Biochemist: How does an antibody grip a surface where greasy helical side chains sit among charged residues and exposed loop backbone? That is the problem at this site on a DNA-binding protein from Enterobacterales.

The target sequence: MITLDIKEFSMLLGIRESEIYHHIRKGIPINGVPFPKPLKQIKTHRFNYEEVMRFIEDLKGKGEL

The starting antibody Fv: VH: EVQLLESGGGLVRPGGSLRLSCAASEFTFSKYTMVWVRQAPGKGLEWVSAIKGKDGKTYYADSVKSRFTISRDNSKNTLYLQMNSLRAEDTAVYYCARQGSSNQPSLALWGRGTLVTVSS VL: QSVLTQPPSVSAAPGQKVAVSCSGSSSIIRLMWISWYQQLPGTAPKLLIYDNNKRASGIPDRFSGSKSGTSATLGITGLQTGDEADYYCGTKEIVSAIHVFGGGTRLTVL

Computed backbone of the complex, before any changes:
């Protein structure tokens, strides 16, 4: 299973790591797209790559608004 | 038939200020993220700043942060770049560009550019 | 080092084909929109390819884009002397309006 850490995800989205922590903790979507949940069994916050890929694909579908 | 036209470039001394304008026509200006890209003589393209259409959120390259201010006047279909505390390394052609309107954010529309020269 | 890396130059003869590479991390190349821009001498950049492999309006099909692994590629076939230009790859961060360009590649048609 391929995973991403917070730093990599921050770079891809173009938002600060603190904003990613905020989305995780509060469950806040971006542009109505649910934010991925980190893998629970890993002590550092990591995300499933395929789930991130789907999230990004869904965000791309929302367009520039 | 130009859709983006930059103006306001010129020669200025270090520490000086200039305001660039970009007049937009033939599209719904307020919908689009607008972007400034610069190119120093003989160098590559460098993204400078952007302002989103929907929420007006602004973004700046680290090299210009706190010195440059991007803004827009949707009633005049005009994008601005206020450049303060100019340095020699800010010498470049400044291009205005429009980011794509849908799920494809490339820079499809570019102005002709305006030259800014910062020299003693 | 730049997020997107391009060779400084490439050359080929008229009528031949050439590839211009744009290297980045696997995450960037796989997940982001890759665009290609042509800048003819003394002119503004012009969009050639958007969304990795789609030609912009009016761009002939001898220009193509692809990506694989850590690299995106602009392909140009049937080279003409008028193709002599600087070529840039570019992308945008997914949520922000921050754009990133490669360093550019000068194509010489010999």
């Amino acid at each position: 299973m391929i995973t991403l850490d917070i730093k990599e995800f921050s770079m891809l989205l173009g938002i600060r790591e603190s904003e990613i922590y905020h989305h995780i903790r509060k469950g806040i979507p971006i542009n109505g797209v649910p934010f991925p949940k980190p893998l629970k069994q890993i002590k550092t916050h990591r995300f499933n790559y395929e789930e991130v890929m789907r999230f990004i694909e869904d965000l791309k579908g929302k367009g520039e608004l | 038939e130009v859709q983006l036209l930059e103006s306001g470039g010129g020669l200025v001394r270090p520490g000086g200020s200039l305001r660039l304008s970009c007049a937009a026509s033939e599209f719904t200006f307020s919908k689009y993220t607008m972007v400034w890209v610069r190119q120093a003589p003989g160098k590559g393209l460098e993204w400078v700043s952007a302002i989103k259409g929907k929420d007006g959120k602004t973004y700046y390259a680290d090299s210009v942060k706190s010195r440059f201010t991007i803004s827009r006047d949707n009633s005049k279909n005009t994008l601005y770049l206020q450049m303060n505390s100019l340095r020699a390394e800010d010498t470049a052609v400044y291009y205005c560009a429009r980011q794509g309107s849908s799920n494809q954010p490339s820079l499809a529309l570019w102005g002709r550019g305006t030259l800014v020269t910062v020299s003693s | 080092q730049s997020v997107l890396t391009q060779p400084p130059s490439v050359s080929a003869a008229p009528g031949q084909k050439v590839a211009v590479s744009c290297s980045g991390s696997s995450s960037i190349i796989r997940l982001m929109w890759i665009s290609w821009y042509q800048q003819l001498p003394g002119t503004a950049p012009k969009l050639l390819i958007y969304d990795n492999n789609k030609r912009a309006s009016g761009i002939p099909d001898r220009f193509s884009g692809s990506k694989s692994g850590t690299s995106a590629t602009l392909g140009i076939t049937g080279l003409q002397t008028g193709d002599e230009a600087d070529y840039y790859c570019g992308t945008k961060e997914i949520v922000s309006a921050i754009h990133v360009f490669g360093g550019g590649t000068r194509l010489t048609v010999l």

Structural biologist: Every complex we discuss is a model, and every binding outcome is a prediction drawn from those models. H: and L: mark the antibody's heavy and light chains, each numbered sequentially, while target residues have no prefix. The starting design is our first running best.

Biochemist: If we make H:S101T + L:L31F, do we lose affinity?

Structural biologist: Yes, predicted affinity falls. H:Ser101 only grazes Glu64, whereas L:Leu31, in CDR-L1, rests against Leu12, Tyr49, Met53 and Ile56, its backbone hydrogen bonding to Lys60. Both edits add bulk, but the variant has no reliable pose, and neither can be blamed alone.

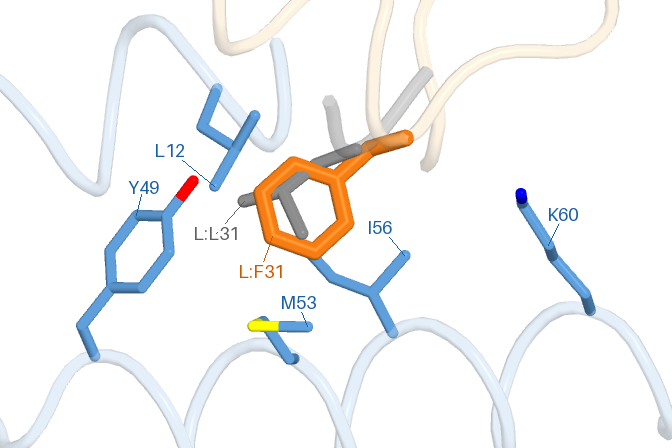
L:L31F beside Leu12, Tyr49, Met53, Ile56 and Lys60, with the old side chain gray, the new one orange and target residues blue. The close-ups each come from a single predicted structure, whose polar contacts are dashed; some don't hold up in repeat predictions, and the text doesn't count them.

Biochemist: Does H:G100D + L:V95A strengthen binding?

Structural biologist: No, predicted binding gets weaker. H:Gly100 has no lasting target contact. L:Val95, in CDR-L3, touches Leu13, Ile15 and Ile30 and pairs its backbone with that of Leu13. Alanine offers less nonpolar surface and aspartate adds charge, but without a dependable pose either could be responsible.

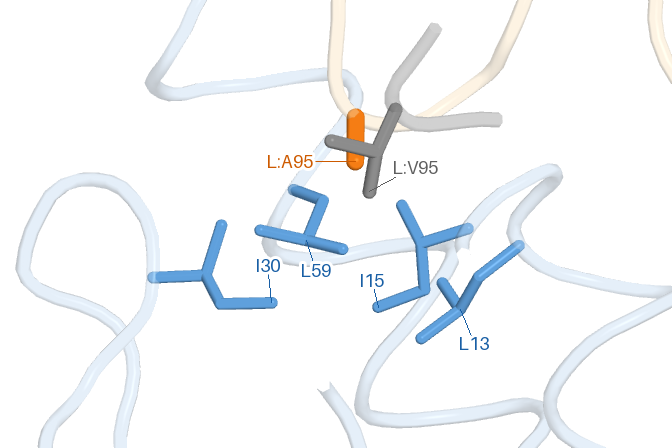
L:V95A with Leu13, Ile15, Ile30 and Leu59.

Biochemist: With H:S102Y, would the binder hold on more firmly?

Structural biologist: No, less firmly, by prediction. H:Ser102, in CDR-H3, brushes Gly63 and Glu64 on the target's tail. A tyrosine ring may be too bulky there, though the variant's placement is too uncertain to tell.

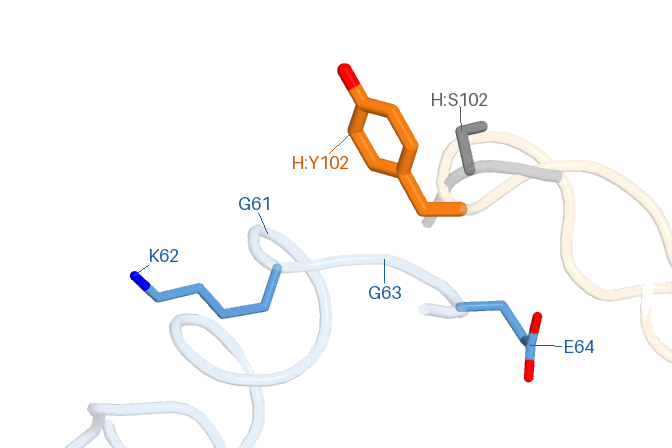
H:S102Y overlaid on the earlier pose, near Gly63 and Glu64.

Biochemist: Might L:L31D be expected to bind more poorly?

Structural biologist: Yes, poorer binding is expected. No trustworthy pose emerges, but leucine's neighbors here are largely nonpolar. Burying a carboxylate among them would probably strip away its water with little in return.

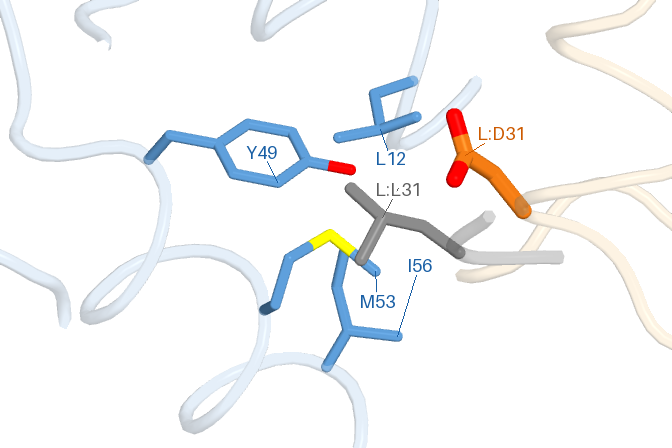
L:L31D with Leu12, Tyr49, Met53 and Ile56.

Biochemist: Assess whether L:V95P damages binding.

Structural biologist: It does; predicted binding suffers, and the model settles on no clear pose. Proline lacks an amide hydrogen and restricts the backbone, so it may spoil the pairing that valine makes with Leu13.

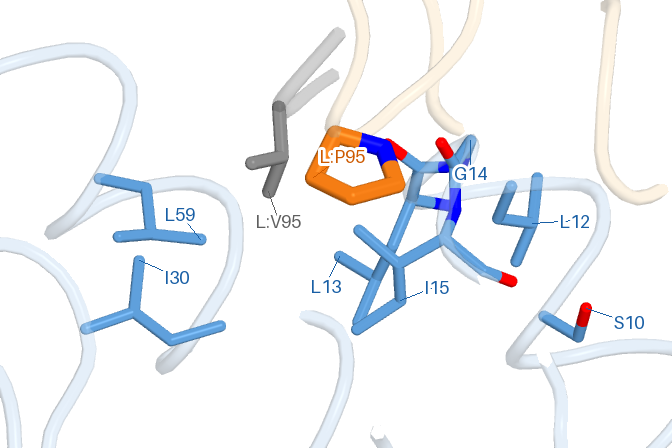
L:V95P overlaid on the earlier pose, near Leu13, Ile15 and Ile30.

Biochemist: Does L:L31R disrupt association with the target?

Structural biologist: Yes, association is predicted to be disrupted, again with no credible pose. Both charges now fare poorly in place of leucine, suggesting that the patch around Leu12 and Met53 prefers a nonpolar partner.

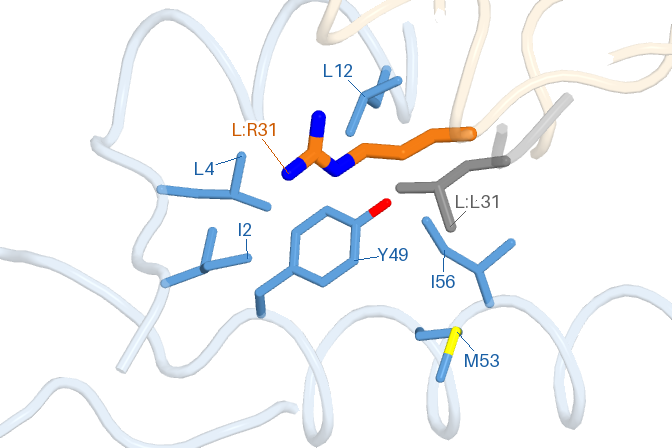
L:L31R overlaid on the earlier pose, near Leu12, Tyr49, Met53 and Ile56.

Biochemist: If we make H:T33N + L:R30Q, do we lose affinity?

Structural biologist: No, we gain a great deal in the prediction, and this becomes the running best. In CDR-H1, H:Thr33 hydrogen bonds to Glu64; H:Asn33 instead bonds to the backbone of Leu65, while H:Lys54 gains a salt bridge with Glu64. In CDR-L1, L:Arg30 leans on Tyr49, which L:Gln30 hardly reaches. Better anchoring of the tail is plausible, but so is a benefit from removing arginine's charge, and the two edits share the credit.

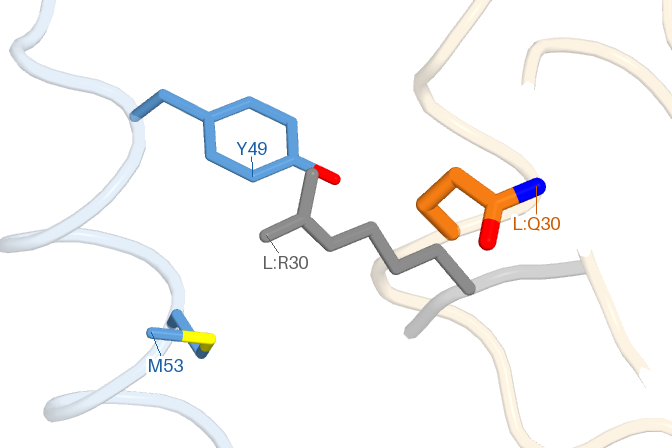
L:R30Q with Tyr49 and Met53.

Biochemist: Building on that, does L:E93Q strengthen binding?

Structural biologist: Yes, it strengthens predicted binding and joins the running best. L:Glu93, in CDR-L3, lies against Gly14. Glutamine keeps that contact and adds a hydrogen bond to the Met11 backbone, presumably because its amide can donate to a carbonyl, which a carboxylate cannot. The framework residue L:Val3 also reaches Met11, although the H:Lys54 salt bridge drops out.

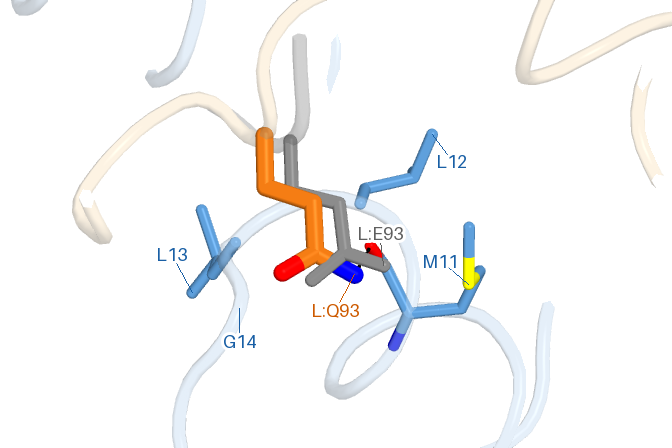
L:E93Q with Met11, Leu12, Leu13 and Gly14.

Biochemist: With L:L31F alone on this background, would the binder hold on more firmly?

Structural biologist: No, about as firmly as before in the model, so leucine stays. The ring keeps Tyr49 and Met53 and reaches Ile2, Thr3, Leu4, Leu12 and Val52, but gives up Ile56 and the backbone bond to Lys60. The patch apparently accepts a larger hydrophobe without rewarding it. Since the background has changed, this doesn't settle why the earlier pair with H:S101T does worse.

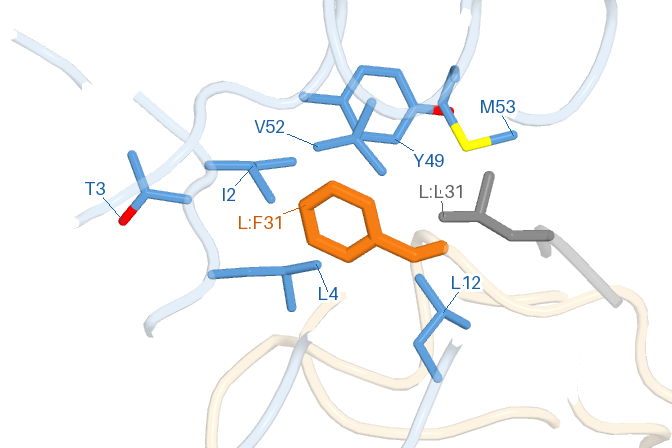
L:L31F with Ile2, Leu4, Leu12, Tyr49, Val52 and Met53.

Biochemist: Might H:G100R be expected to bind more poorly?

Structural biologist: No; predicted binding is similar, and the running best stands. Neither glycine nor arginine at this CDR-H3 position keeps hold of the target, so the new charge seems to have nothing to act on.

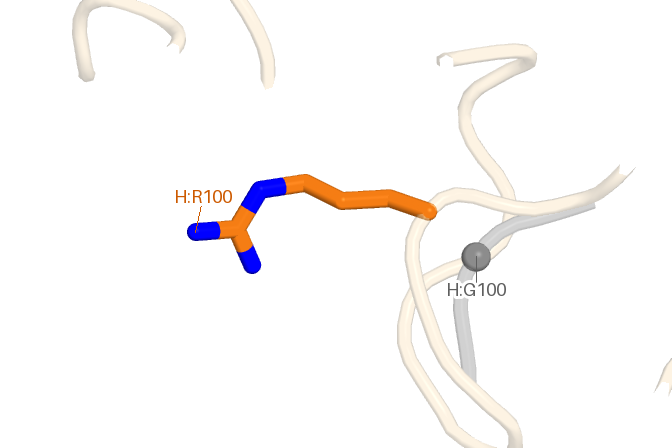
H:G100R with the old binder overlaid on the new pose, and no target residue close enough to draw.

Biochemist: Assess whether L:W33F damages binding.

Structural biologist: It doesn't; predicted binding improves, and we carry the edit forward. L:Trp33, in CDR-L1, contacts Lys60 and Leu65. Phenylalanine keeps both and adds Ile56 and Glu57. The H:Lys54 salt bridge with Glu64 returns, and the backbones of H:Ser102 and H:Asn103 gain hydrogen bonds to Leu65 and Lys60 respectively. Perhaps the smaller ring lets the helix end and tail settle closer.

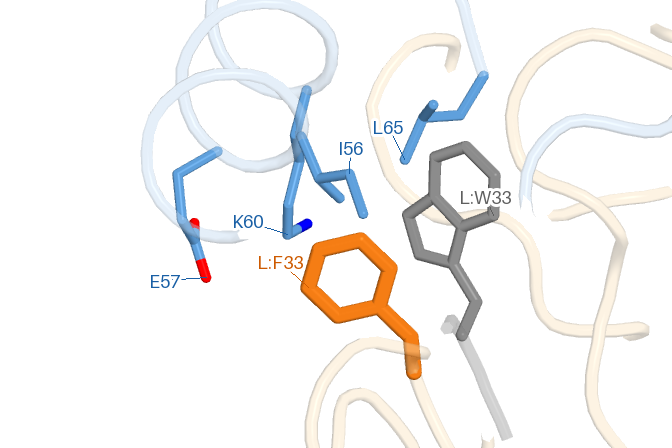
L:W33F with Ile56, Glu57, Lys60 and Leu65.

Biochemist: Does L:D51V disrupt association?

Structural biologist: Yes, the modeled association weakens, so aspartate stays. L:Asp51, in CDR-L2, forms a salt bridge with Lys60, while valine makes no stable target contact. The tail also loses its links to H:Lys54, H:Gln99 and the H:Ser102 backbone, despite some new light-chain contacts. That charge pair may help position the whole tail.

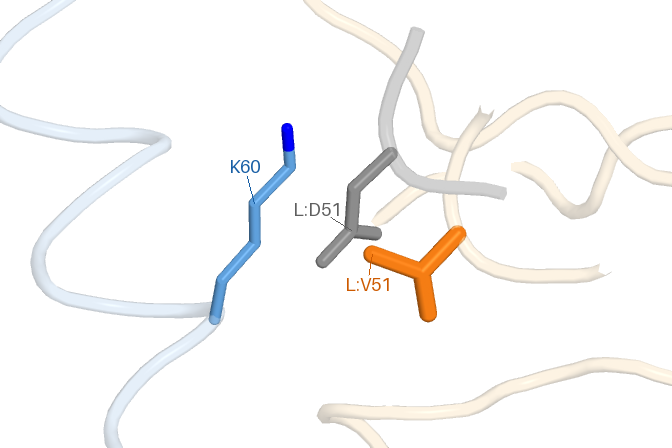
L:D51V with Lys60.

Biochemist: If we make L:S27P, do we lose affinity?

Structural biologist: No, predicted affinity is kept, though without a gain the edit isn't adopted. L:Ser27, in CDR-L1, touches Tyr49 and hydrogen bonds to it through its backbone. Proline keeps only the touch, and L:Ser26 loses its own bond to Tyr49. The L:Ile28 backbone picks one up, which may compensate.

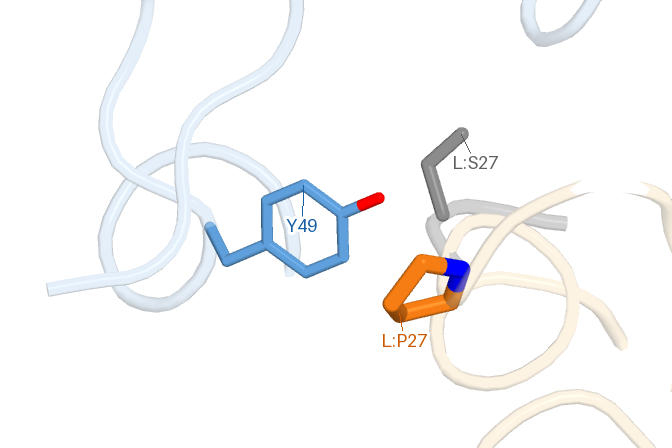
L:S27P beside Tyr49, with the old binder overlaid on the new pose.

Biochemist: Does L:S96T strengthen binding?

Structural biologist: No, computed binding gets weaker, and we keep serine. L:Ser96, in CDR-L3, sits against Gly14 and makes a backbone hydrogen bond with Leu13. Threonine retains the contact but loses the bond, and the L:Ser26 and L:Ser27 bonds to Tyr49 go too. Its branched side chain may hinder close backbone pairing.

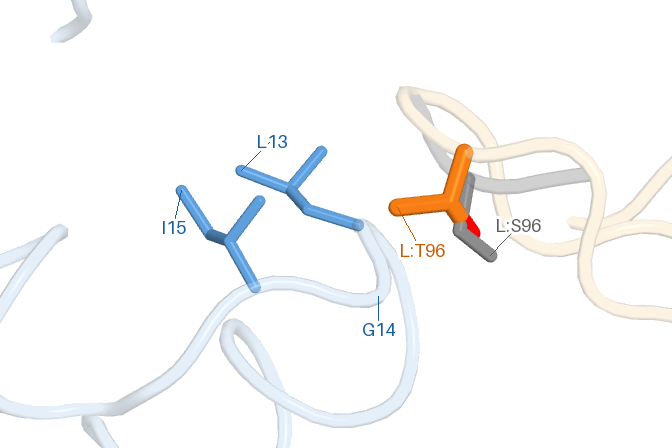
L:S96T with Leu13, Gly14 and Ile15.

Biochemist: With H:S102Q + L:L31G, would the binder hold on more firmly?

Structural biologist: No, far less firmly, by prediction. H:Gln102 preserves serine's contact with Gly63 and its backbone bond to Leu65. But where L:Leu31 now nestles among Leu4, Leu12, Tyr49, Val52 and Met53, glycine only skims the surface, and neighboring bonds to Tyr49 vanish. The emptied patch is the likelier cause, although the edits aren't tested separately.

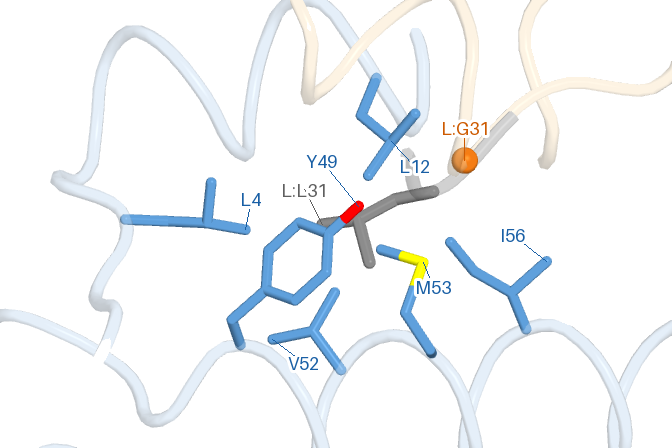
L:L31G with Leu4, Leu12, Tyr49, Val52, Met53 and Ile56.

Biochemist: Might L:V95F be expected to bind more poorly?

Structural biologist: Yes, much poorer binding is expected. Phenylalanine keeps valine's backbone bond and its contacts with Leu13 and Ile15, even adding Ile30 and Leu59, so the local contacts don't explain the drop. Across the interface, L:Ser26 and L:Ser27 lose their bonds to Tyr49 and L:Met32 leaves Leu12. The ring might be shifting the whole binder.

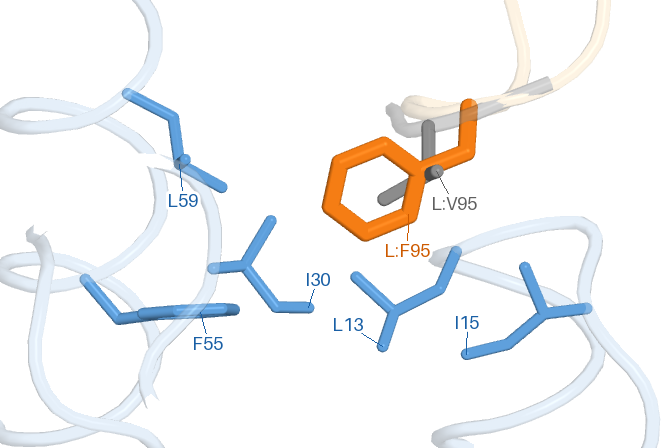
L:V95F with Leu13, Ile15, Ile30, Phe55 and Leu59.

Biochemist: Assess whether L:Q93W damages binding.

Structural biologist: It does; predicted binding suffers. Tryptophan covers Met11, Leu12 and Gly14, but glutamine's hydrogen bond to the Met11 backbone is gone, as is the L:Val3 contact with Met11. Both glutamate and tryptophan lack that bond and do worse, which suggests it matters more than added surface.

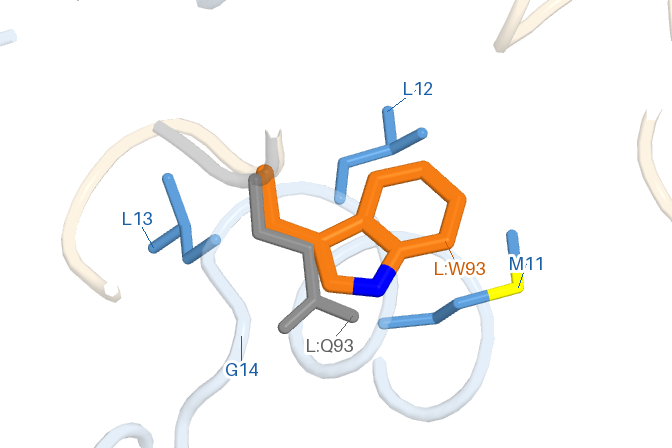
L:Q93W with Met11, Leu12, Leu13 and Gly14.

Biochemist: Which design comes out best overall?

Structural biologist: The one carrying H:T33N + L:R30Q + L:E93Q + L:W33F. It has a confidently modeled interface and is predicted to bind far better than the start.

Its sequence: VH: EVQLLESGGGLVRPGGSLRLSCAASEFTFSKYNMVWVRQAPGKGLEWVSAIKGKDGKTYYADSVKSRFTISRDNSKNTLYLQMNSLRAEDTAVYYCARQGSSNQPSLALWGRGTLVTVSS VL: QSVLTQPPSVSAAPGQKVAVSCSGSSSIIQLMFISWYQQLPGTAPKLLIYDNNKRASGIPDRFSGSKSGTSATLGITGLQTGDEADYYCGTKQIVSAIHVFGGGTRLTVL

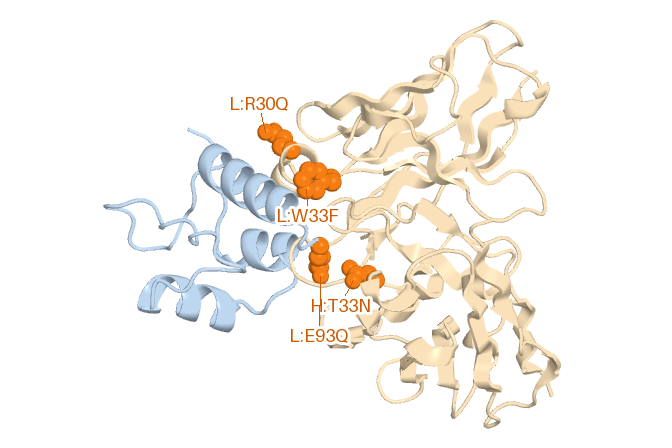
The final complex, with the target pale blue, the binder pale orange and side chains that differ from the start as orange spheres.

Biochemist: So what does this target want from a binder?

Structural biologist: The predictions favor a hydrophobe at L:31 against Leu4, Leu12, Tyr49, Val52 and Met53; leucine suffices and phenylalanine is tolerated. They favor L:Ile94, L:Val95 and L:Ser96 pairing their backbones with Leu12 and Leu13, and glutamine at L:93 bonding to the Met11 backbone.

Around Lys60, they favor phenylalanine over tryptophan at L:33 and aspartate at L:51. The tail is held by H:Lys54 at Glu64 and by hydrogen bonds from H:Asn33, H:Gln99 and H:Ser102 to the Leu65 backbone, though the benefit of H:Asn33 is seen only together with L:Gln30.

They disfavor charge, and probably glycine, at L:31, along with proline or phenylalanine at L:95, threonine at L:96, tryptophan at L:93, tyrosine at H:102 and loss of the Lys60 salt bridge. Here, preserving backbone pairing and matching side-chain size appear to count for more than touching extra residues.